Engineer: The target is a GCN5 N-acetyltransferase from Chloroflexota, possibly just one domain of it: MPEIRNITIENWQAIIDLKVRDDQKNFVASNLYSIAQSKFGDEYEGHWDLFPFAIYDEDKPVGFLMYALNFEHPTHQAYIQRLMVDENFQGKGYGKFGMNWMLDFFRADERIKVVGISYEPHNEVARKLYASLGFVETGKIVDGETEAVLKLR

The starting binder is a 91-residue minibinder: MAEDFTSEELPEAFERLQRKFAAILRRRRGSRRIKLSPEEEEYLRQFIGAALRAEQDPGLKQTFDQQVDAARRNGDDPEALERFFREVRRQ

Co-folded model of the target and the binder:
């Protein structure tokens, strides 16, 4: 049964070693970069705090996710910054599990009205996943990526 | 020993790496395509390891977070931070 775990001194190297398929490498930042980024936050139309996590199935790390929060941002207060599943574990629902876990967390916080996401225009796997969860493309391109939003309230 | 770390201990090479590291982290465009040299990857691995080890000690975590905030705001003394976490790893 999948679960979400903190990234710790005991597991962080295993999480950094997770890899996507070769045809996805241009669509996904490395976990090394993402975990390091989480210690500084992200500066984009204000300051965003970053929260990285590992996706596990039993004792085996299978994926990584990271979300961002800025409760004062005018158009979205949460942002799904990273989501990846290791190439050997794709197609088993772990990506959707991670997405739903984040969305459940966001739905529980009344300060979060809208969730943002972006993805490479040619990343059809991501496009289909996010559409199935209710994200609607805004028609905007942000830093070369297709923007989509999910209105929670 | 922690009091021996000062801004005068920042080498120019480390300042250049720090600026590149901060610039990498601030760039939103292309963040999925950022390529790091083996040296930069090793520095990030050392940084992450130190950060996570410091989380096991609330006093060290506070000091680490203060150094990160200072580096983010004005580039203060990242080599002193690295030396501090090298010392933490020895304990």
């Amino acid at each position: 049964m999948p679960e979400i775990r903190n990234i710790t001194i005991e597991n962080w190297q295993a999480i950094i070693d997770l890899k996507v398929r070769d045809d996805q490498k241009n669509f996904v930042a490395s976990n090394l970069y993402s975990i390091a980024q989480s210690k500084f936050g992200d500066e984009y139309e204000g300051h965003w705090d970053l929260f990285p996590f590992a996706i596990y199935d039993e004792d085996k790390p299978v994926g990584f996710l990271m979300y961002a929060l800025n409760f004062e941002h005018p158009t979205h207060q949460a942002y799904i910054q990273r989501l990846m599943v290791d190439e050997n574990f794709q197609g088993k629902g772990y990506g959707k599990f991670g997405m739903n876990w984040m969305l459940d967390f966001f739905r529980a916080d009344e300060r979060i009205k809208v969730v943002g996401i972006s993805y490479e225009p040619h990343n059809e796997v991501a496009r289909k996943l996010y559409a199935s969860l209710g994200f609607v493309e805004t028609g905007k391109i942000v830093d070369g990526e297709t923007e989509a939003v999910l209105k929670l309230r | 020993m922690a009091e021996d770390f000062t801004s005068e201990e920042l080498p120019e090479a480390f300042e250049r790496l720090q600026r590149k590291f901060a610039a990498i982290l601030r760039r939103r465009r292309g963040s999925r395509r950022i390529k790091l040299s083996p040296e930069e990857e090793e520095y990030l691995r050392q940084f992450i390891g130190a950060a996570l080890r410091a989380e096991q000690d609330p006093g060290l975590k506070q000091t680490f977070d203060q150094q990160v905030d200072a580096a983010r705001r004005n580039g203060d003394d990242p080599e002193a931070l690295e030396r501090f976490f090298r010392e933490v790893r020895r304990q």

Where do they meet?

Analyst: Every structure and binding effect here is inferred by computation, not observed. The binder's first three helices cover a largely helical target surface that includes W12, L32, Y33, A36, K39 and F40. A binder loop carrying R32 and R33 reaches the target's acidic E145 and E120. Each variant is made from, and compared with, the best design so far, which we call the template.

Engineer: Suppose I claim that L25G+E41R binds better than the template. Do you agree?

Analyst: No, the prediction is about equal. Binder L25, in the first helix, rests on target Y33 and F40, whereas glycine only grazes D42, E43 and Y44. In the second helix, R41 lies against target L32 as the glutamate does. Neither original side chain seems essential, and the template stays.

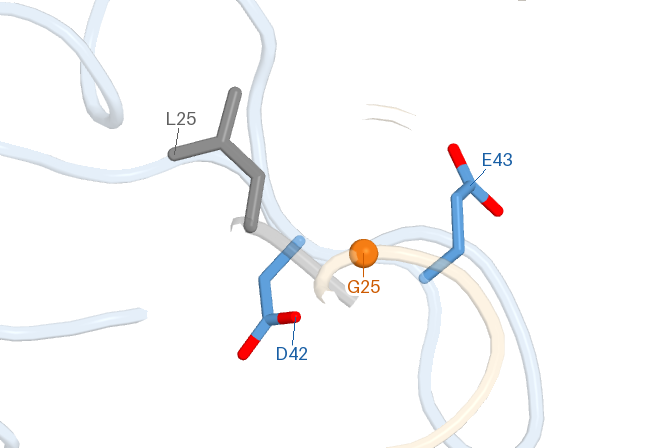
L25G near target D42 and E43, with the old binder overlaid on the new pose; close-ups show old side chains gray, new ones orange and target residues blue. Only one of the repeated predictions is pictured each time, with dashes for its possible hydrogen bonds; some don't hold up in repeat predictions, and the text doesn't count them.

Engineer: How would binding shift with L25F+I48V?

Analyst: It is predicted to stay about the same. Phenylalanine at 25 keeps target Y33 and trades F40 for A36 and Q37. Valine at 48, in the second helix, reaches the same hydrophobic patch as isoleucine: target W12, L32, I35 and A36. Neither is kept.

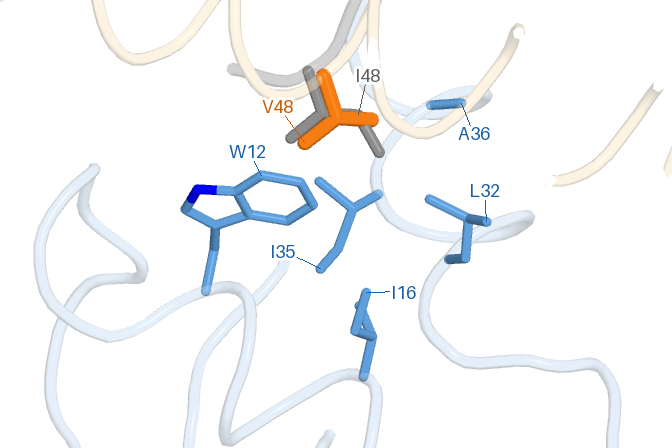
I48V among target W12, I16, L32, I35 and A36.

Engineer: Could R29E+I34V weaken the interaction?

Analyst: Unlikely; the modelled binding is similar. In the binder's loop, position 29 has no lasting target contact with either charge, and valine at 34 still meets target Y33. The pose moves and binder R32 loses its contacts with target F27, V28 and A29, at no evident cost. The template is unchanged.

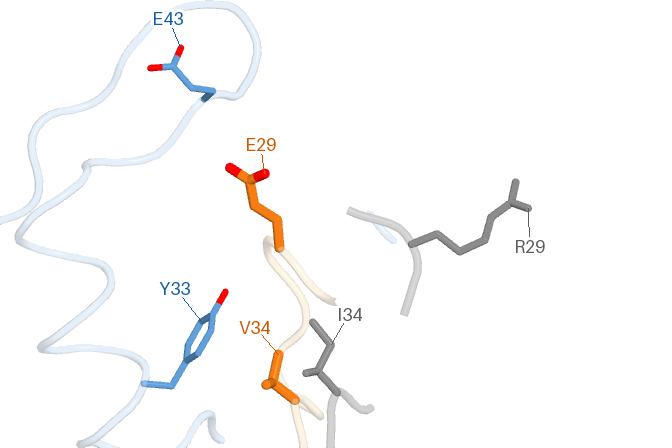
R29E+I34V with target Y33 and E43, the old binder overlaid on the new pose.

Engineer: Should I expect R32P+R33G to leave binding intact, or change it?

Analyst: Expect it roughly intact. The binder gives up salt bridges to target E145 and E120 and hydrogen bonds to the backbone of F27 and S118. Proline touches only F27, and glycine has no steady partner. Exposed salt bridges compete with water, which may be why these count for little. The template keeps its arginines.

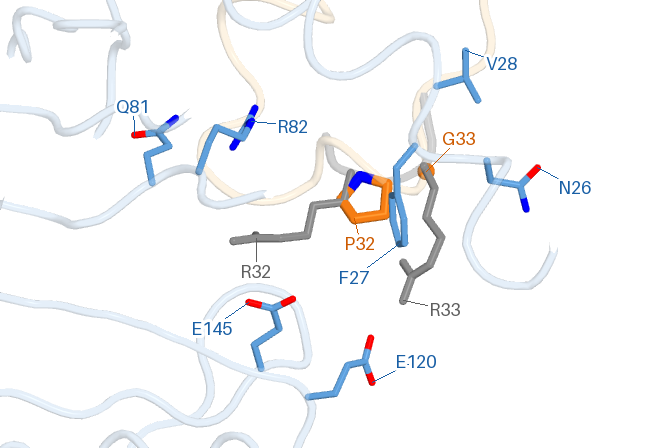
R32P+R33G near target F27, V28, E120 and E145.

Engineer: My next claim is that L25Y+R53V binds better than the template. Agree or disagree?

Analyst: Agree, it is predicted to bind better, and it becomes the template. Tyrosine at 25 retains leucine's contact with target F40 and adds hydrogen bonds to D42 and the backbone of E43. Binder A22 also settles against F40. Position 53, in the second helix, only brushes target I9 with either residue. Tyrosine's ring and hydroxyl plausibly suit this border between nonpolar and polar surface, though V53 may contribute.

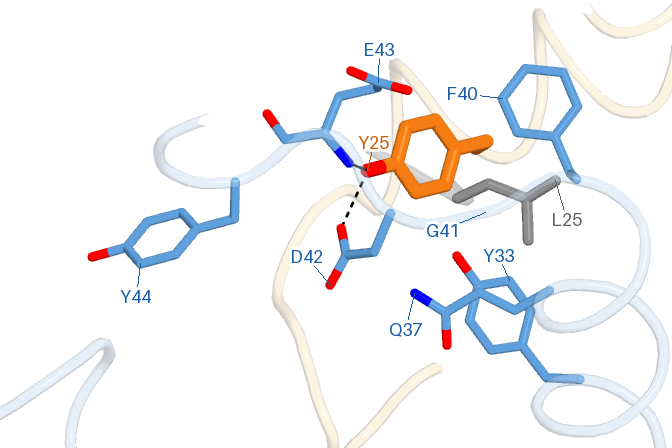
L25Y beside target F40, G41, D42 and E43.

Engineer: What would Y25W+R32A do to binding?

Analyst: The models say it would weaken, so Y25 and R32 stay. Tryptophan lies against target F40 and E43 but lacks tyrosine's hydrogen bonds. Alanine touches V28, giving up arginine's links to target Q81, S118 and E145. The pose shifts, and binder A22 leaves F40. Since replacing R32 is tolerated in R32P+R33G, I suspect the tryptophan, without proof.

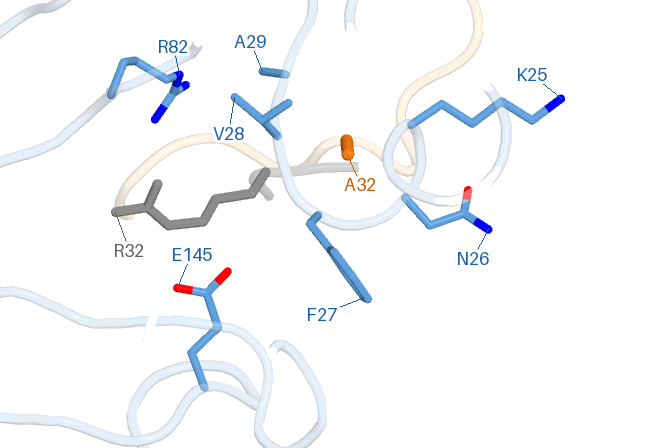
R32A near target F27, V28, A29 and E145.

Engineer: Is R33V+V68I likely to weaken the interaction?

Analyst: Yes, the prediction is weaker, and it is dropped. Valine at 33 exchanges the salt bridge with target E120 for contact with N26. Isoleucine at 68, in the third helix, still touches target F40, but binder A22 loses F40 and Y25 loses its bond to D42. Extra bulk may crowd that region, though the two effects cannot be separated.

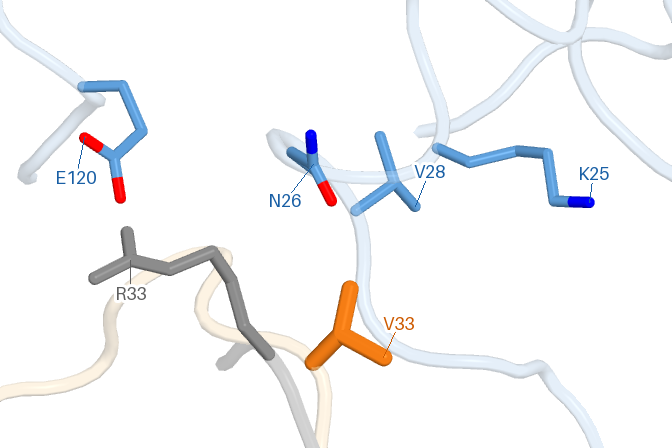
R33V near target N26 and E120.

Engineer: Does F47S+A51S leave binding intact, or change it?

Analyst: It changes it, much for the worse in the prediction. Binder F47, in the second helix, covers target A36, K39 and F40, and serine loses all of that. S51 stays against K39 and adds a hydrogen bond to it. I infer that this polar gain cannot repay the loss of a large nonpolar ring. Both replacements are discarded.

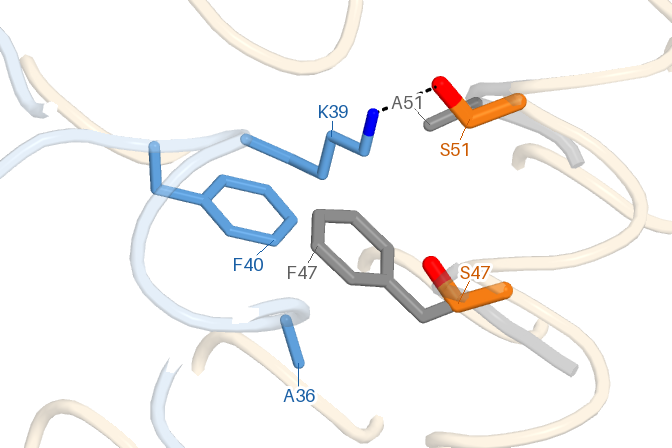
F47S+A51S facing target A36, K39 and F40.

Engineer: Take the claim that A22M+R72D is a better binder than the template. Does it hold?

Analyst: No, predicted binding is far worse, and the template stands. Methionine at 22, in the first helix, loses alanine's contact with target F40. Binder R72, in the third helix, touches F40 and H47 and pairs with E43, while aspartate holds none of them. The pose shifts and binder Y25 loses its hold too. Bulk at 22 and negative charge near the target's acidic loop are both plausible causes.

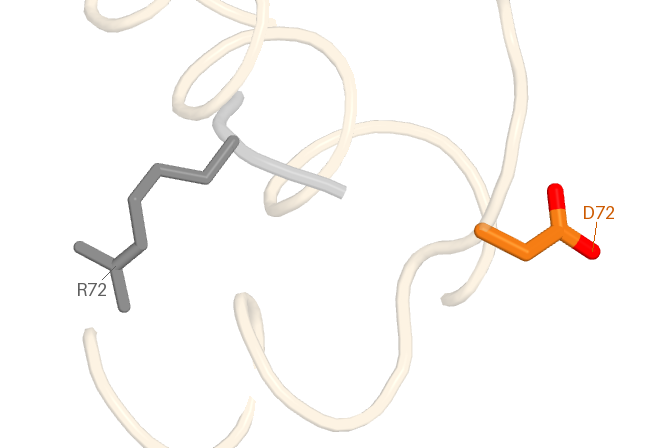
R72D, with the old binder overlaid on the new pose and no target residue near enough to draw.

Engineer: How would binding respond to Y25N+I48Y?

Analyst: It is predicted to weaken greatly, so neither is adopted. The complex cannot be placed reliably, leaving no new contacts to interpret. Asparagine removes the ring that meets target F40, and tyrosine may be too large for the patch around W12, I35 and A36. Glycine at 25 is tolerated in the starting design, which makes position 48 my stronger suspect.

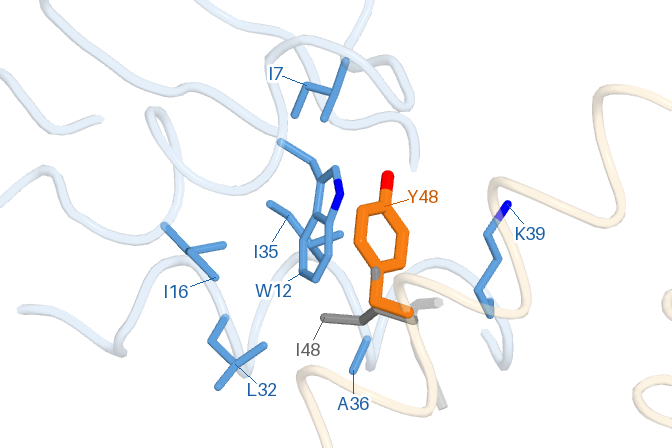
I48Y with target W12, L32, I35 and A36.

Engineer: Might R33S+R45V weaken the interaction?

Analyst: Yes, and the computed drop is large, so it is set aside. Serine loses the salt bridge to target E120 and scarcely reaches N26. Valine at 45, in the second helix, actually sits closer against target W12 and L32 than arginine does. Binder A22 loses F40 and L52 loses T8, but the contacts do not explain so large a fall.

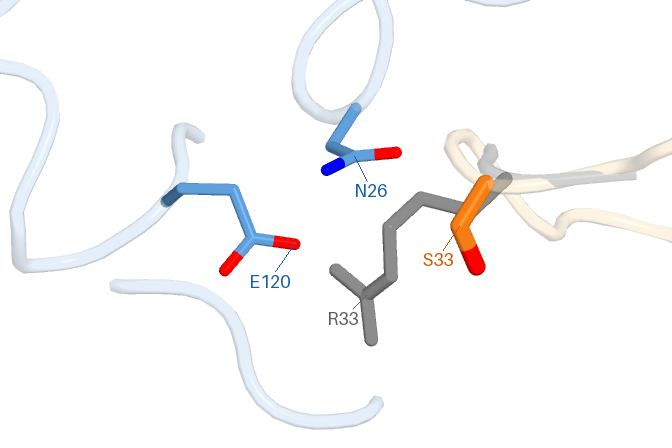
R33S near target N26 and E120.

Engineer: Would you expect L44T+G49A to preserve binding, or alter it?

Analyst: Alter it, for the better by the prediction, and this is the new template. Both sit in the second helix. Threonine keeps target L32 but gives up leucine's contacts with Y33 and A36, while alanine lightly touches I9 and W12. Binder Y25 now bonds to the backbone of target G41 instead of D42 and E43, and R32 bonds to Y79 and D143. Alanine may steady the helix, or the smaller threonine may let it reseat.

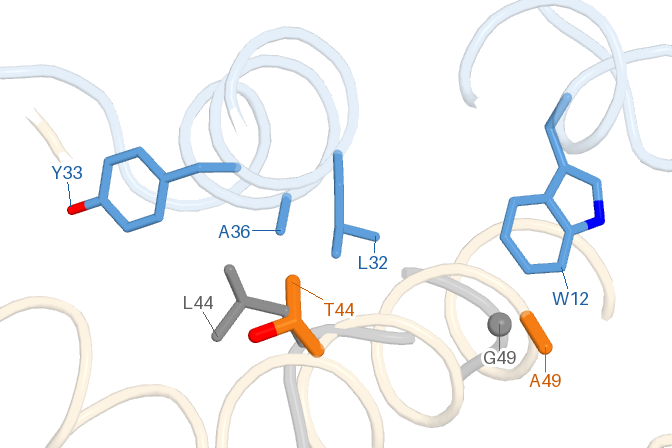
L44T+G49A with target W12, L32, Y33 and A36.

Engineer: Say I claim R72K+V88I improves on the template. Do you agree?

Analyst: I agree; it is modelled as the better binder and takes over as template. Lysine stays against target F40 and hydrogen-bonds to its backbone, while arginine's H47 contact and E43 salt bridge disappear. That salt bridge therefore seems dispensable. Position 88, in the fourth helix, has no steady target contact either way, though it could act through the binder's fold.

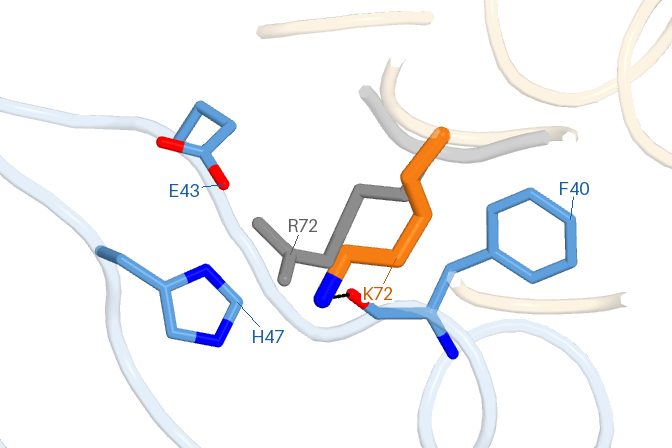
R72K with target F40, E43 and H47.

Engineer: Which way would binding move with E3R+A22G?

Analyst: Sharply down, according to the prediction, so it is not kept. Position 3, near the binder's N-terminus, makes no lasting target contact with either residue. Glycine at 22 removes the methyl group resting on target F40, and binder Y25 loses Q37 and its bond to G41. Glycine can also loosen a helix, so it looks the likelier cause.

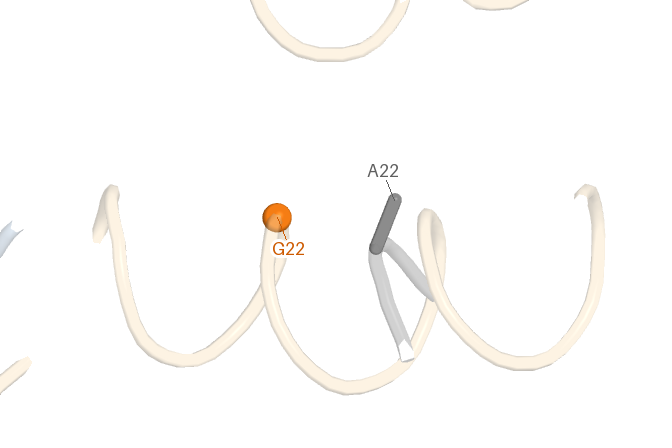
A22G, with the old binder overlaid on the new pose and no target residue within drawing range.

Engineer: Could S37T+I48V weaken binding?

Analyst: Unlikely; predicted binding is similar. Binder loop position 37 has no steady target partner before or after, and valine again covers target W12, L32, I35 and A36. That patch appears to accept either branched side chain. The template keeps S37 and I48.

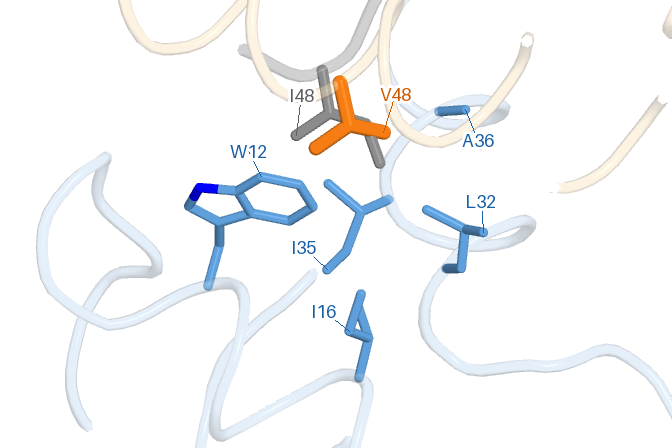
I48V against target W12, I16, L32, I35 and A36.

Engineer: Should I expect L10K+R28K to leave binding intact, or change it?

Analyst: Expect a large change for the worse, so the template remains. Both are in the first helix. Position 10 has no steady target contact, and 28 goes from grazing target Y33 to resting on Y44. Binder F21 loses Y33 and Q37, and A22 loses F40. Lysine at 10 might disturb the binder's own packing, but the contacts do not settle the cause.

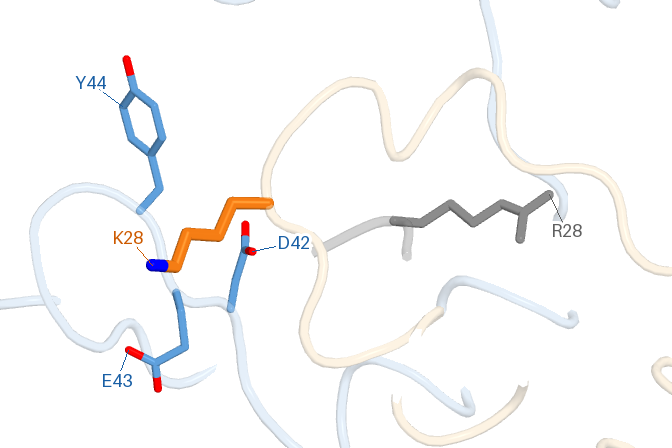
R28K near target D42, E43 and Y44, the old binder overlaid on the new pose.

Engineer: Here is a claim: A22G+I48V binds better than the template. Agree or disagree?

Analyst: Disagree; it is predicted to be far worse and is discarded. Valine keeps the same target partners as isoleucine, but glycine again loses target F40, as does binder A71. Because I48V is tolerated alongside S37T, the evidence points to A22G.

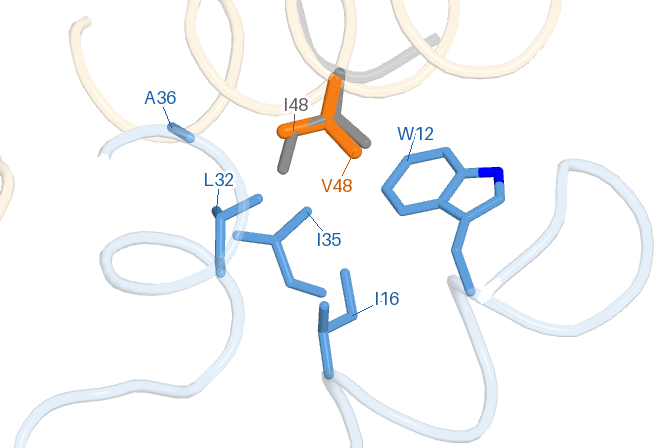
I48V beside target W12, L32, I35 and A36.

Engineer: How would binding shift with E3R+T63I?

Analyst: It is expected to hold about level, and the template stays. Neither position 3 nor 63, in the third helix, has a steady target contact before or after. Binder R32 swaps its bond to target Y79 for a salt bridge with D42. E3R being tolerated here further implicates glycine in the decline with E3R+A22G.

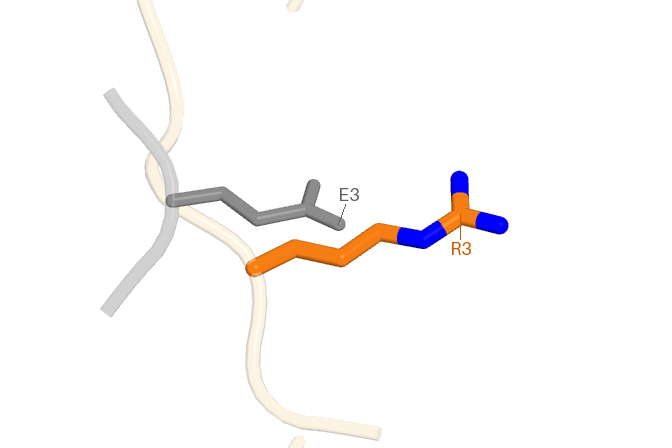
E3R, with the old binder overlaid on the new pose and no target residue close enough to show.

Engineer: Which design is best overall?

Analyst: The one carrying L25Y+L44T+G49A+R53V+R72K+V88I. It is predicted to bind far better than the start, with a confidently modelled interface: MAEDFTSEELPEAFERLQRKFAAIYRRRRGSRRIKLSPEEEEYTRQFIAAALVAEQDPGLKQTFDQQVDAAKRNGDDPEALERFFREIRRQ

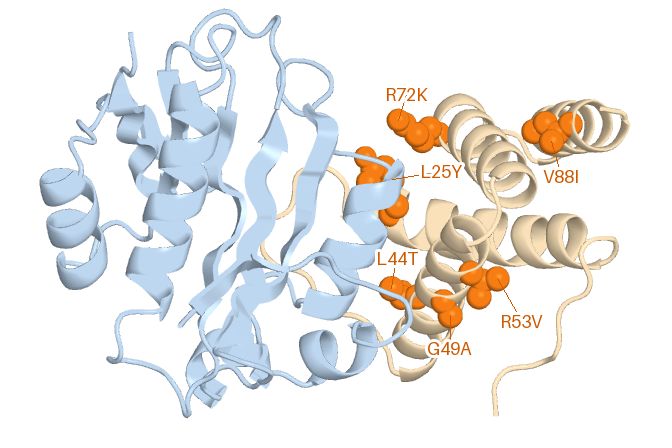
The whole final complex, target pale blue and binder pale orange, with side chains that differ from the start as orange spheres.

Engineer: So what does this target want from a binder?

Analyst: The predictions favor close nonpolar cover of two patches. Target F40 is surrounded by binder F21, A22, Y25, F47, V68, A71 and K72. The evidence is strongest for alanine at 22, and also supports a large ring at 47, tyrosine at 25, and lysine at 72 bonding to the target backbone. The patch formed by target W12, L32, I35 and A36 suits isoleucine or valine at 48, flanked by T44, R45, A49 and L52. The loop's salt bridges look less important.

The predictions disfavor glycine at 22. Variants with methionine at 22, serine at 47, tyrosine at 48 or aspartate at 72 also fare much worse, as do L10K+R28K and R33S+R45V, though in each case a second replacement could share the blame.